The binder covers a patch of strands and loops where acidic side chains lie beside hydrophobic and basic ones. The target is an arthropod Rieske subunit of the mitochondrial cytochrome b-c1 complex, and the binder is an antibody Fv. All structures and binding effects here are computed rather than observed.

Target sequence: PQLSSKDSPADRKGVSAVATYVAGVTAMYGLKAHLAHYVKYMSASKDVLAIATTEVNLSDIPEGKVSVIKWRGKPVFVYHRSQVTINQEKVINISQLRDPETDEARVQKPEWLVVIGVCTHLGCVPIPNSGIVPGGFYCPCHGSHYDASGRIRKGPAPTNLEIPTYRFVDDETILIG

Starting design: VH: QVQLVQSGAEVKKPGSSVKVSCKASGYTISSLRIHWVRQAPGQGLEWIGYIQLKYGETEYNQKFKDKATITADESTNTAYMELSSLRSEDTAVYYCARLTLRRAYWGQGTLVTVSS VL: DIQMTQSPSTLSASVGDRVTITCSASSSVLLVHWYQQKPGKAPKLLIYTTSNLASGVPARFSGSGSGTEFTLTISSLQPDDFATYYCHQSLNLPQTFGQGTKVEVK

Here is the predicted structure of the unmutated complex.
Amino acid sequence: PQLSSKDSPADRKGVSAVATYVAGVTAMYGLKAHLAHYVKYMSASKDVLAIATTEVNLSDIPEGKVSVIKWRGKPVFVYHRSQVTINQEKVINISQLRDPETDEARVQKPEWLVVIGVCTHLGCVPIPNSGIVPGGFYCPCHGSHYDASGRIRKGPAPTNLEIPTYRFVDDETILIG
Amino acid sequence: QVQLVQSGAEVKKPGSSVKVSCKASGYTISSLRIHWVRQAPGQGLEWIGYIQLKYGETEYNQKFKDKATITADESTNTAYMELSSLRSEDTAVYYCARLTLRRAYWGQGTLVTVSS
Amino acid sequence: DIQMTQSPSTLSASVGDRVTITCSASSSVLLVHWYQQKPGKAPKLLIYTTSNLASGVPARFSGSGSGTEFTLTISSLQPDDFATYYCHQSLNLPQTFGQGTKVEVK
Repeated sequence: PQLSSKDSPADRKGVSAVATYVAGVTAMYGLKAHLAHYVKYMSASKDVLAIATTEVNLSDIPEGKVSVIKWRGKPVFVYHRSQVTINQEKVINISQLRDPETDEARVQKPEWLVVIGVCTHLGCVPIPNSGIVPGGFYCPCHGSHYDASGRIRKGPAPTNLEIPTYRFVDDETILIG
Repeated sequence: QVQLVQSGAEVKKPGSSVKVSCKASGYTISSLRIHWVRQAPGQGLEWIGYIQLKYGETEYNQKFKDKATITADESTNTAYMELSSLRSEDTAVYYCARLTLRRAYWGQGTLVTVSS
Repeated sequence: DIQMTQSPSTLSASVGDRVTITCSASSSVLLVHWYQQKPGKAPKLLIYTTSNLASGVPARFSGSGSGTEFTLTISSLQPDDFATYYCHQSLNLPQTFGQGTKVEVK
């Protein structure tokens, strides 16, 4: 025997609301994944895979300054941090961070921060040495503030600035890529 | 701008050890790496390894891992390479060098002769 | 380990000749350096990162190549150029040198 009684209207609204929410979240993840794939494809075809790496001469970057370089069509910030800046970022309580990471996890040598200069909100280029954190980054598009480890501290961006793959190949050079 | 001055020539008997020094001057980079390269008589160049003076970080060519020990004294800006259990085939000129993607500075070389 | 093999091992040439030395890597490298060495002297950097002249190096020297094959060219050999030449790869550990090419008077 089939039960033909209707569920309560509240039950149907609750299920519909959950289904709508799930569909919305799924659509946002799907769009993000598709867009990320498209950008990766365009970057690879534009940059020719044989030139996917870039060398940066560290001796040209004075203490306290950020050098901006182009890599795979994106700006990359290479930041020569002062000891004061290093100390300030080292002692931050990571439980207070939106995207928790220690400074130690984000750098290979304390004096050198290397981040992709693309705001993690909608992709604008942050301004070095700007914003509410001394030595940090400020994205003027929607007001995201990053600290001097590139970690998100205020504004709409959900995550820290991305760390690209890089290595120190000699005492004055890093290789990005 | 960087100058590397090495200790003088050594004559050693088989089985002994030798410690070659390399003093760096004129550099402005705190993370200076000193490389060691050898050249046996009439032969080519072989990379032994390096040490980063400030932090003491080392890398070795596996061929020399049990032969050479690279150390540094940051207070004197000096790198050292000790060769142990010397044999006649260890006879060579040993160079220290600063090697970057854009520059190379070499010490004058230290001849180590192993003979009975 | 990446083996660097130079060709030829010895080259006899006259002043004014165009000299080409090749360097072959056992697996792909991003770049090589070229050194000149005269007897009793430390190596001298000629070409860095495959094709860039080091400071003070005459324009008759040039370098090219990619992947596993690299060349050093001396466009018009001069008396000062009789020496041994080495290629060097530095981005893969252990760093390795070619076995050398001796350029000598014909």

H: and L: mark the binder's heavy and light chains, each numbered sequentially rather than by an antibody scheme. Residues without a prefix belong to the target.

At the start, the heavy-chain loops meet the strand and loop running from Phe168 to Thr173, and H:Glu57 pairs with Lys109. The light chain touches Arg167, Val169 and Leu175.

## Variant 1

Problem: Does H:R33Y+H:R98Y damage predicted binding?

Solution: It does; predicted binding suffers. In CDR-H1, tyrosine packs against Asp170 and Asp171 but loses H:Arg33's hydrogen bonds to the target backbone. In CDR-H3, H:Tyr98 hydrogen-bonds to Asp171, replacing salt bridges to Asp171 and Glu172. The H:Glu57 pairing with Lys109 also goes. The starting design stays.

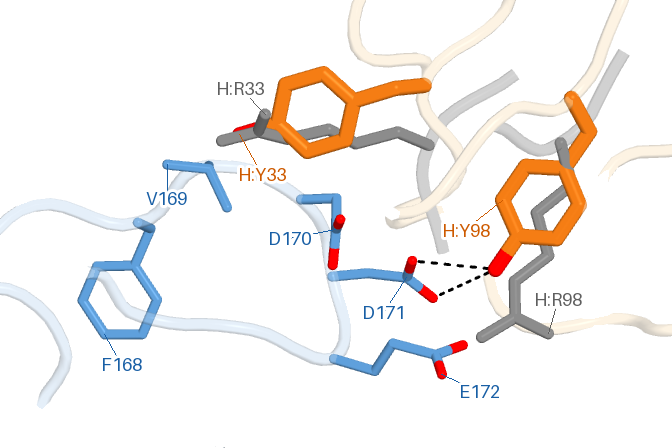
H:R33Y+H:R98Y near Phe168 through Glu172, with old side chains gray, new ones orange and target residues blue. Each close-up shows one of several predicted models, with close polar atoms joined by dashes; the text goes by what most predictions agree on, which may be fewer bonds.

## Variant 2

Problem: What happens to predicted affinity when H:R33F+H:Q52D is introduced?

Solution: Predicted affinity rises, and both substitutions are kept. The pose shifts, and H:Phe33 packs against Lys109, Asp170 and Asp171, giving up arginine's bonds to the Phe168 and Val169 backbone. In CDR-H2, H:Asp52 forms a salt bridge with Lys109 where glutamine made no steady contact. Either substitution could supply the gain.

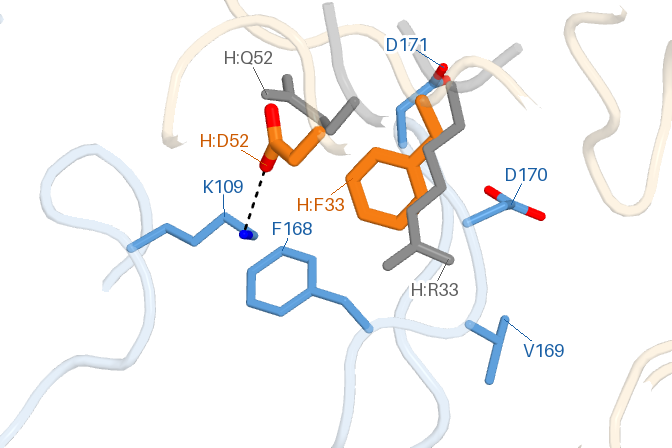
H:R33F+H:Q52D beside Lys109 and Phe168 through Asp171.

## Variant 3

Problem: Is H:Y55V+H:R98K+H:L101K predicted to bind better than, worse than or the same as the best design so far?

Solution: Far worse, and the model cannot place the binder reliably. Beforehand, H:Tyr55 contacts Lys109, Pro110 and Glu111, H:Arg98 pairs with Asp171 and Glu172, and H:Leu101 rests on Val169 and Thr173. Putting a charge against Val169 may be costly, but the effects cannot be separated.

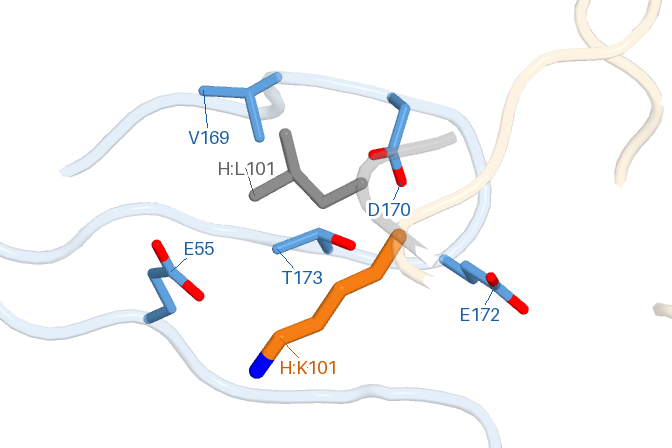
H:L101K laid onto the earlier pose, near Val169, Asp170 and Thr173.

## Variant 4

Problem: Does modelled binding get worse or better with H:L32Y+L:L91V?

Solution: Much worse, most likely, and no dependable pose emerges. H:Leu32 only grazes Asp171, while L:Leu91 in CDR-L3 packs against Val169 and bonds to Arg167 through its backbone. Valine may be too short, or tyrosine too bulky.

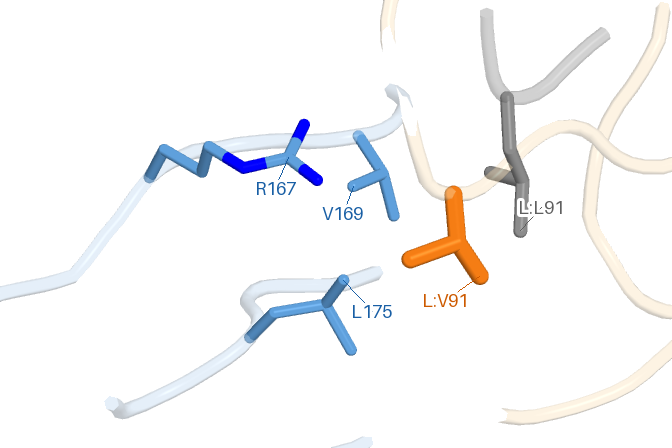
L:L91V near Arg167, Val169 and Leu175.

## Variant 5

Problem: Does H:D52T+H:K54Y+H:L99Y harm predicted binding?

Solution: It does, severely. Neutral H:Thr52 loses the salt bridge to Lys109, a plausible cause. The tyrosines add little: H:Tyr54 loses lysine's faint contact with Glu111, and H:Tyr99 merely brushes Asp170, as leucine does. H:Phe33 also loses its backbone bond to Asp171.

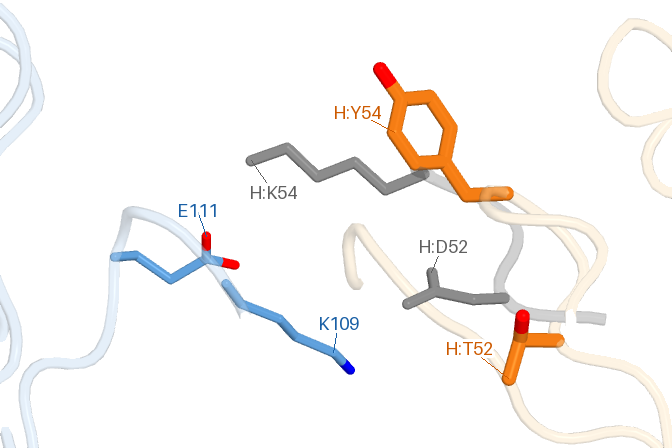
H:D52T+H:K54Y near Lys109 and Glu111.

## Variant 6

Problem: How does predicted affinity respond to H:R103L?

Solution: It holds about steady, and the substitution is not kept. The pose shifts, and a CDR-H3 salt bridge to Glu172 gives way to a glancing contact. That bridge seems dispensable, perhaps because H:Arg98 also pairs with Glu172.

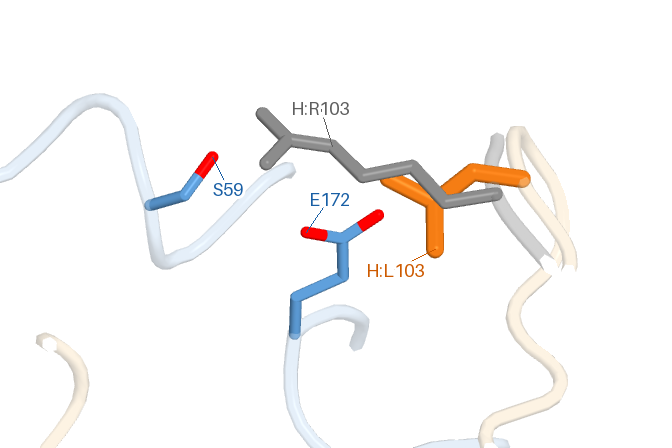
H:R103L near Ser59 and Glu172.

## Variant 7

Problem: Is H:L101G better, worse or the same for predicted binding?

Solution: Far worse, with no trustworthy pose. H:Leu101 packs against Val169 and Thr173 while its backbone bonds to Asp170. Glycine removes the side chain and may loosen the loop, so this position appears to be an anchor.

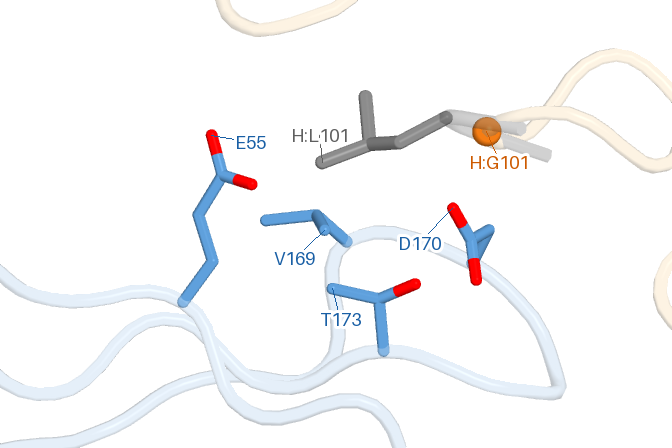
H:L101G laid onto the earlier pose, near Glu55, Val169, Asp170 and Thr173.

## Variant 8

Problem: Is binding expected to get worse or better with H:L32Y+H:E57I+H:T100P?

Solution: Much worse, most likely; the binder's placement becomes uncertain. Isoleucine cannot reproduce H:Glu57's salt bridge to Lys109, and proline lacks H:Thr100's ability to donate a hydrogen bond to Glu172. Tyrosine again replaces the marginal H:Leu32. Any of these could be responsible.

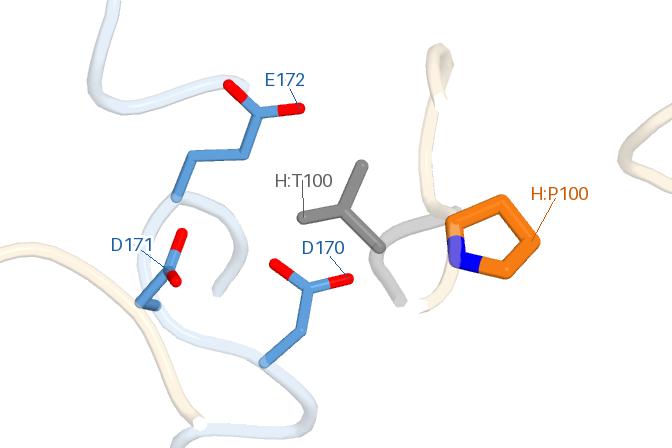
H:T100P laid onto the earlier pose, near Asp170, Asp171 and Glu172.

## Variant 9

Problem: Does H:D52N+H:L101F weaken modelled binding?

Solution: It does, sharply. H:Asn52 resembles aspartate but lacks its charge, and the Lys109 salt bridge fades to a slight touch. H:Phe101 retains leucine's contacts and reaches Glu55, though the pose shifts and H:Tyr55 leaves Pro110. The lost charge is a suspect, but the ring's bulk may also matter.

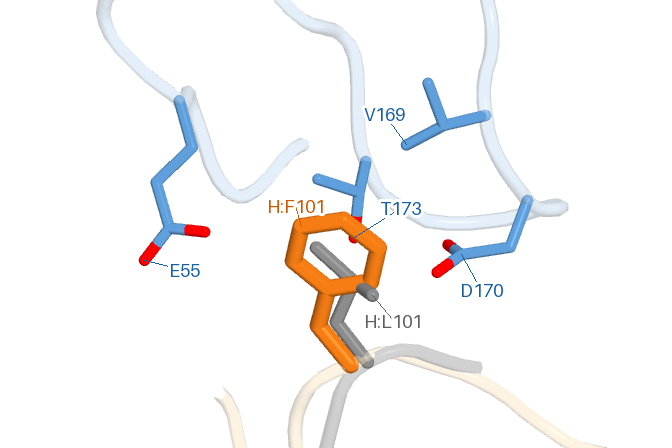
H:L101F among Glu55, Val169, Asp170 and Thr173.

## Variant 10

Problem: What happens to computed affinity with H:R98Y alone?

Solution: It falls steeply. Tyrosine packs against Asp171 and hydrogen-bonds to it, but arginine's salt bridges to Asp171 and Glu172 vanish. The pose shifts, and H:Phe33 loses its backbone bond to Asp171. This acidic loop seems to need a positive partner here.

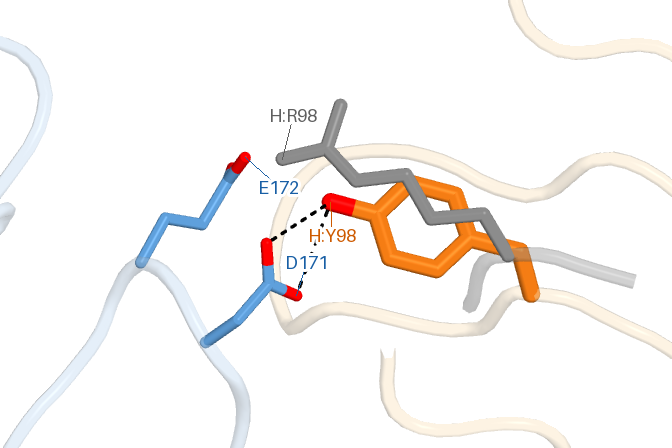
H:R98Y beside Asp171 and Glu172.

## Variant 11

Problem: Is H:F33W predicted to be better than, worse than or the same as the best design so far?

Solution: Better, and it is carried forward. Tryptophan keeps the contacts with Asp170 and Asp171 and exchanges packing on Lys109 for packing on Phe168 and Val169. Its larger ring probably covers the strand more fully.

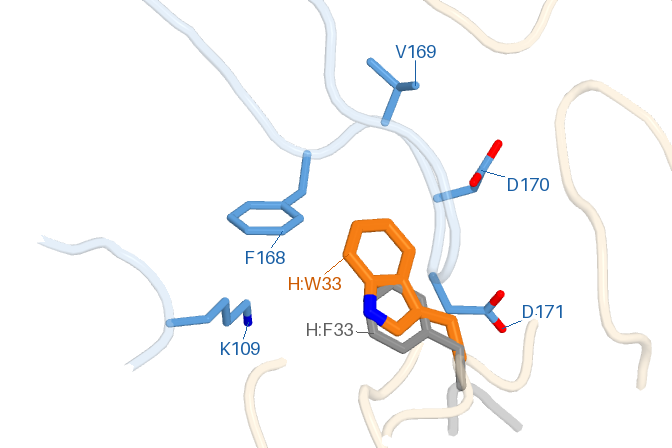
H:F33W near Lys109 and Phe168 through Asp171.

## Variant 12

Problem: Does predicted binding get worse or better with H:W33R?

Solution: Worse, most likely. Arginine regains its hydrogen bonds to the Phe168 and Val169 backbone but brings a positive charge close to Lys109. The salt bridges from H:Glu57 to Lys109 and from H:Arg103 to Glu172 disappear. Repulsion and lost ring packing probably outweigh the recovered bonds.

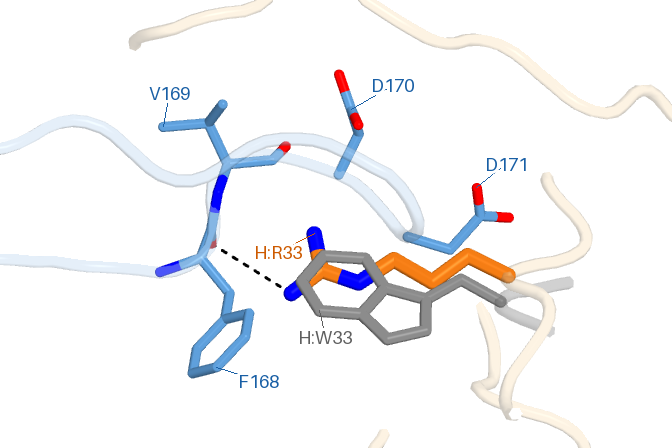
H:W33R beside Phe168 through Asp171.

## Variant 13

Problem: Does H:L101M damage predicted binding?

Solution: It doesn't; predicted binding is about stable. Like leucine in this design, methionine packs against Glu55, Val169 and Thr173 and keeps the backbone bond to Asp170. A similarly sized hydrophobic side chain seems sufficient. H:Arg102 gains a salt bridge to Glu55 without clear benefit, and leucine stays.

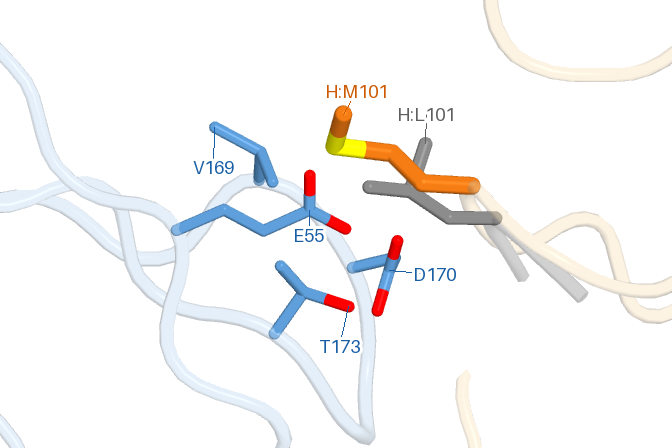
H:L101M among Glu55, Val169, Asp170 and Thr173.

## Variant 14

Problem: What does H:G56N+L:N92D do to expected affinity?

Solution: It holds roughly steady. Neither position, in CDR-H2 and CDR-L3 respectively, makes steady target contact before or after. H:Arg102 again pairs with Glu55, and the variant is not kept.

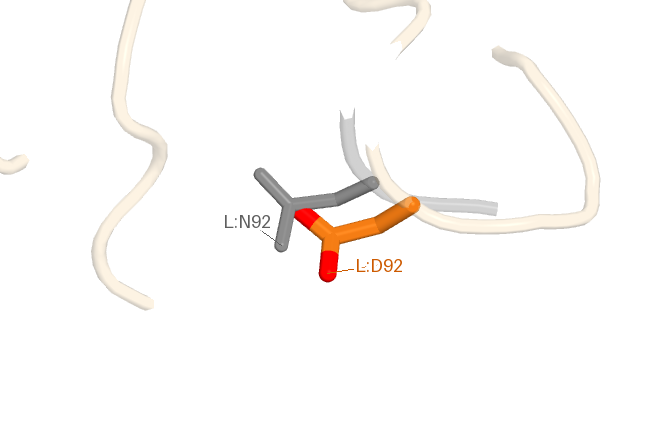
L:N92D, with no target residue close enough to be drawn.

## Variant 15

Problem: Is H:E57R+H:R98P+H:R102S better, worse or the same for modelled binding?

Solution: Far worse, and the pose is unresolved. The substitutions reverse the charge facing Lys109, remove the charge facing Asp171 and Glu172, and shorten the side chain resting on Asn57. Disrupted charge pairing is plausible, though proline may also distort CDR-H3.

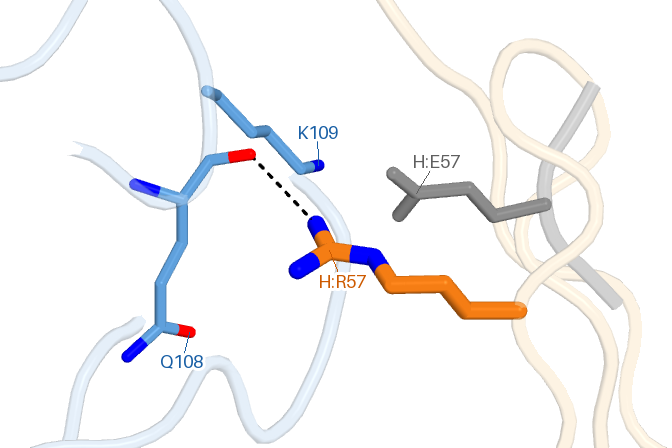
H:E57R near Gln108 and Lys109.

## Variant 16

Problem: Does computed binding get worse or better with H:L32F?

Solution: Worse, most likely. Phenylalanine packs against Asp171, which leucine only grazes, and L:Leu30 gains contact with Leu175, but H:Ser30 loses its hydrogen bond to Glu111. The ring may disturb CDR-H1, which would also fit both variants carrying H:L32Y.

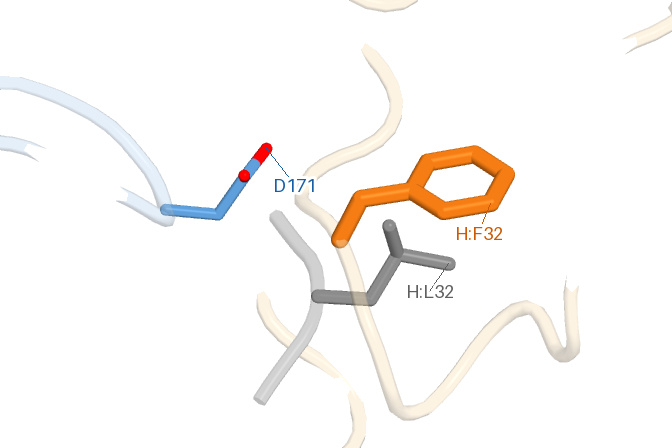
H:L32F beside Asp171.

## Variant 17

Problem: Does H:L53P+H:Y55H+H:G56N damage predicted binding?

Solution: It doesn't; predicted binding improves, and all three CDR-H2 substitutions are kept. H:His55 retains tyrosine's packing on Lys109 and hydrogen bond to Glu111 but leaves Pro110. Positions H:53 and H:56 make no steady contact before or after, and H:Ser30 loses its bond to Glu111. These changes do not explain the gain, though loop shape may contribute.

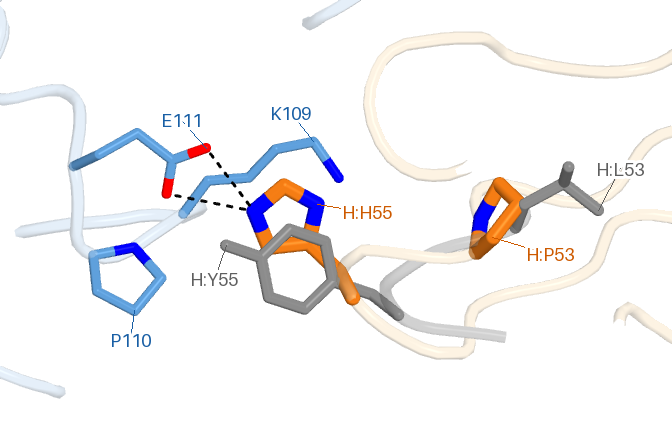
H:Y55H+H:L53P near Lys109, Pro110 and Glu111.

## The resulting design

Variant 17 is the best overall, carrying H:R33W+H:Q52D+H:L53P+H:Y55H+H:G56N. It is predicted to bind far better than the starting design, with a confidently modelled interface.

Final sequence: VH: QVQLVQSGAEVKKPGSSVKVSCKASGYTISSLWIHWVRQAPGQGLEWIGYIDPKHNETEYNQKFKDKATITADESTNTAYMELSSLRSEDTAVYYCARLTLRRAYWGQGTLVTVSS VL: DIQMTQSPSTLSASVGDRVTITCSASSSVLLVHWYQQKPGKAPKLLIYTTSNLASGVPARFSGSGSGTEFTLTISSLQPDDFATYYCHQSLNLPQTFGQGTKVEVK

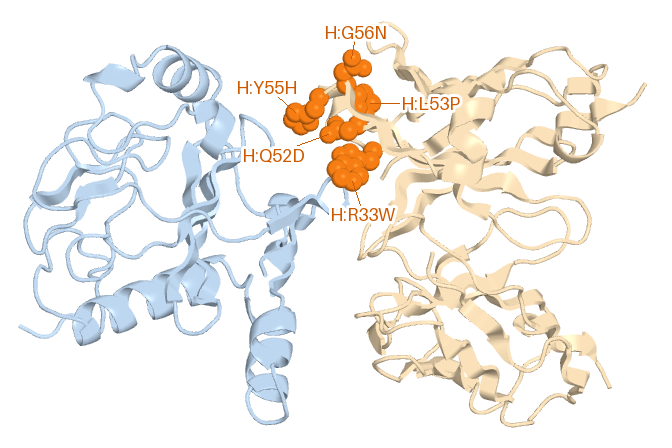
The final complex, with the target pale blue, the binder pale orange and side chains that differ from the start as orange spheres.

The predictions favor a binder that matches the target's charges locally. The acidic Asp171 and Glu172 loop is best served by H:Arg98, with H:Thr100 hydrogen-bonding alongside, while H:Arg103 is more expendable. Lys109 takes the acids H:Asp52 and H:Glu57, although neither is tested alone. Nearby, H:Lys54 and H:His55 engage Glu111.

Between these charges, the predictions favor close packing: tryptophan at H:33 across Phe168 through Asp171, and leucine or methionine at H:101 against Val169 and Thr173. L:Leu91 completes the cover over Val169 and Leu175.

They argue against losing the arginine at H:98, placing one at H:33 beside Lys109, stripping the side chain from H:101, or putting an aromatic ring at H:32. Removing the acids that face Lys109 also looks risky, since every variant that does so is predicted to bind far worse.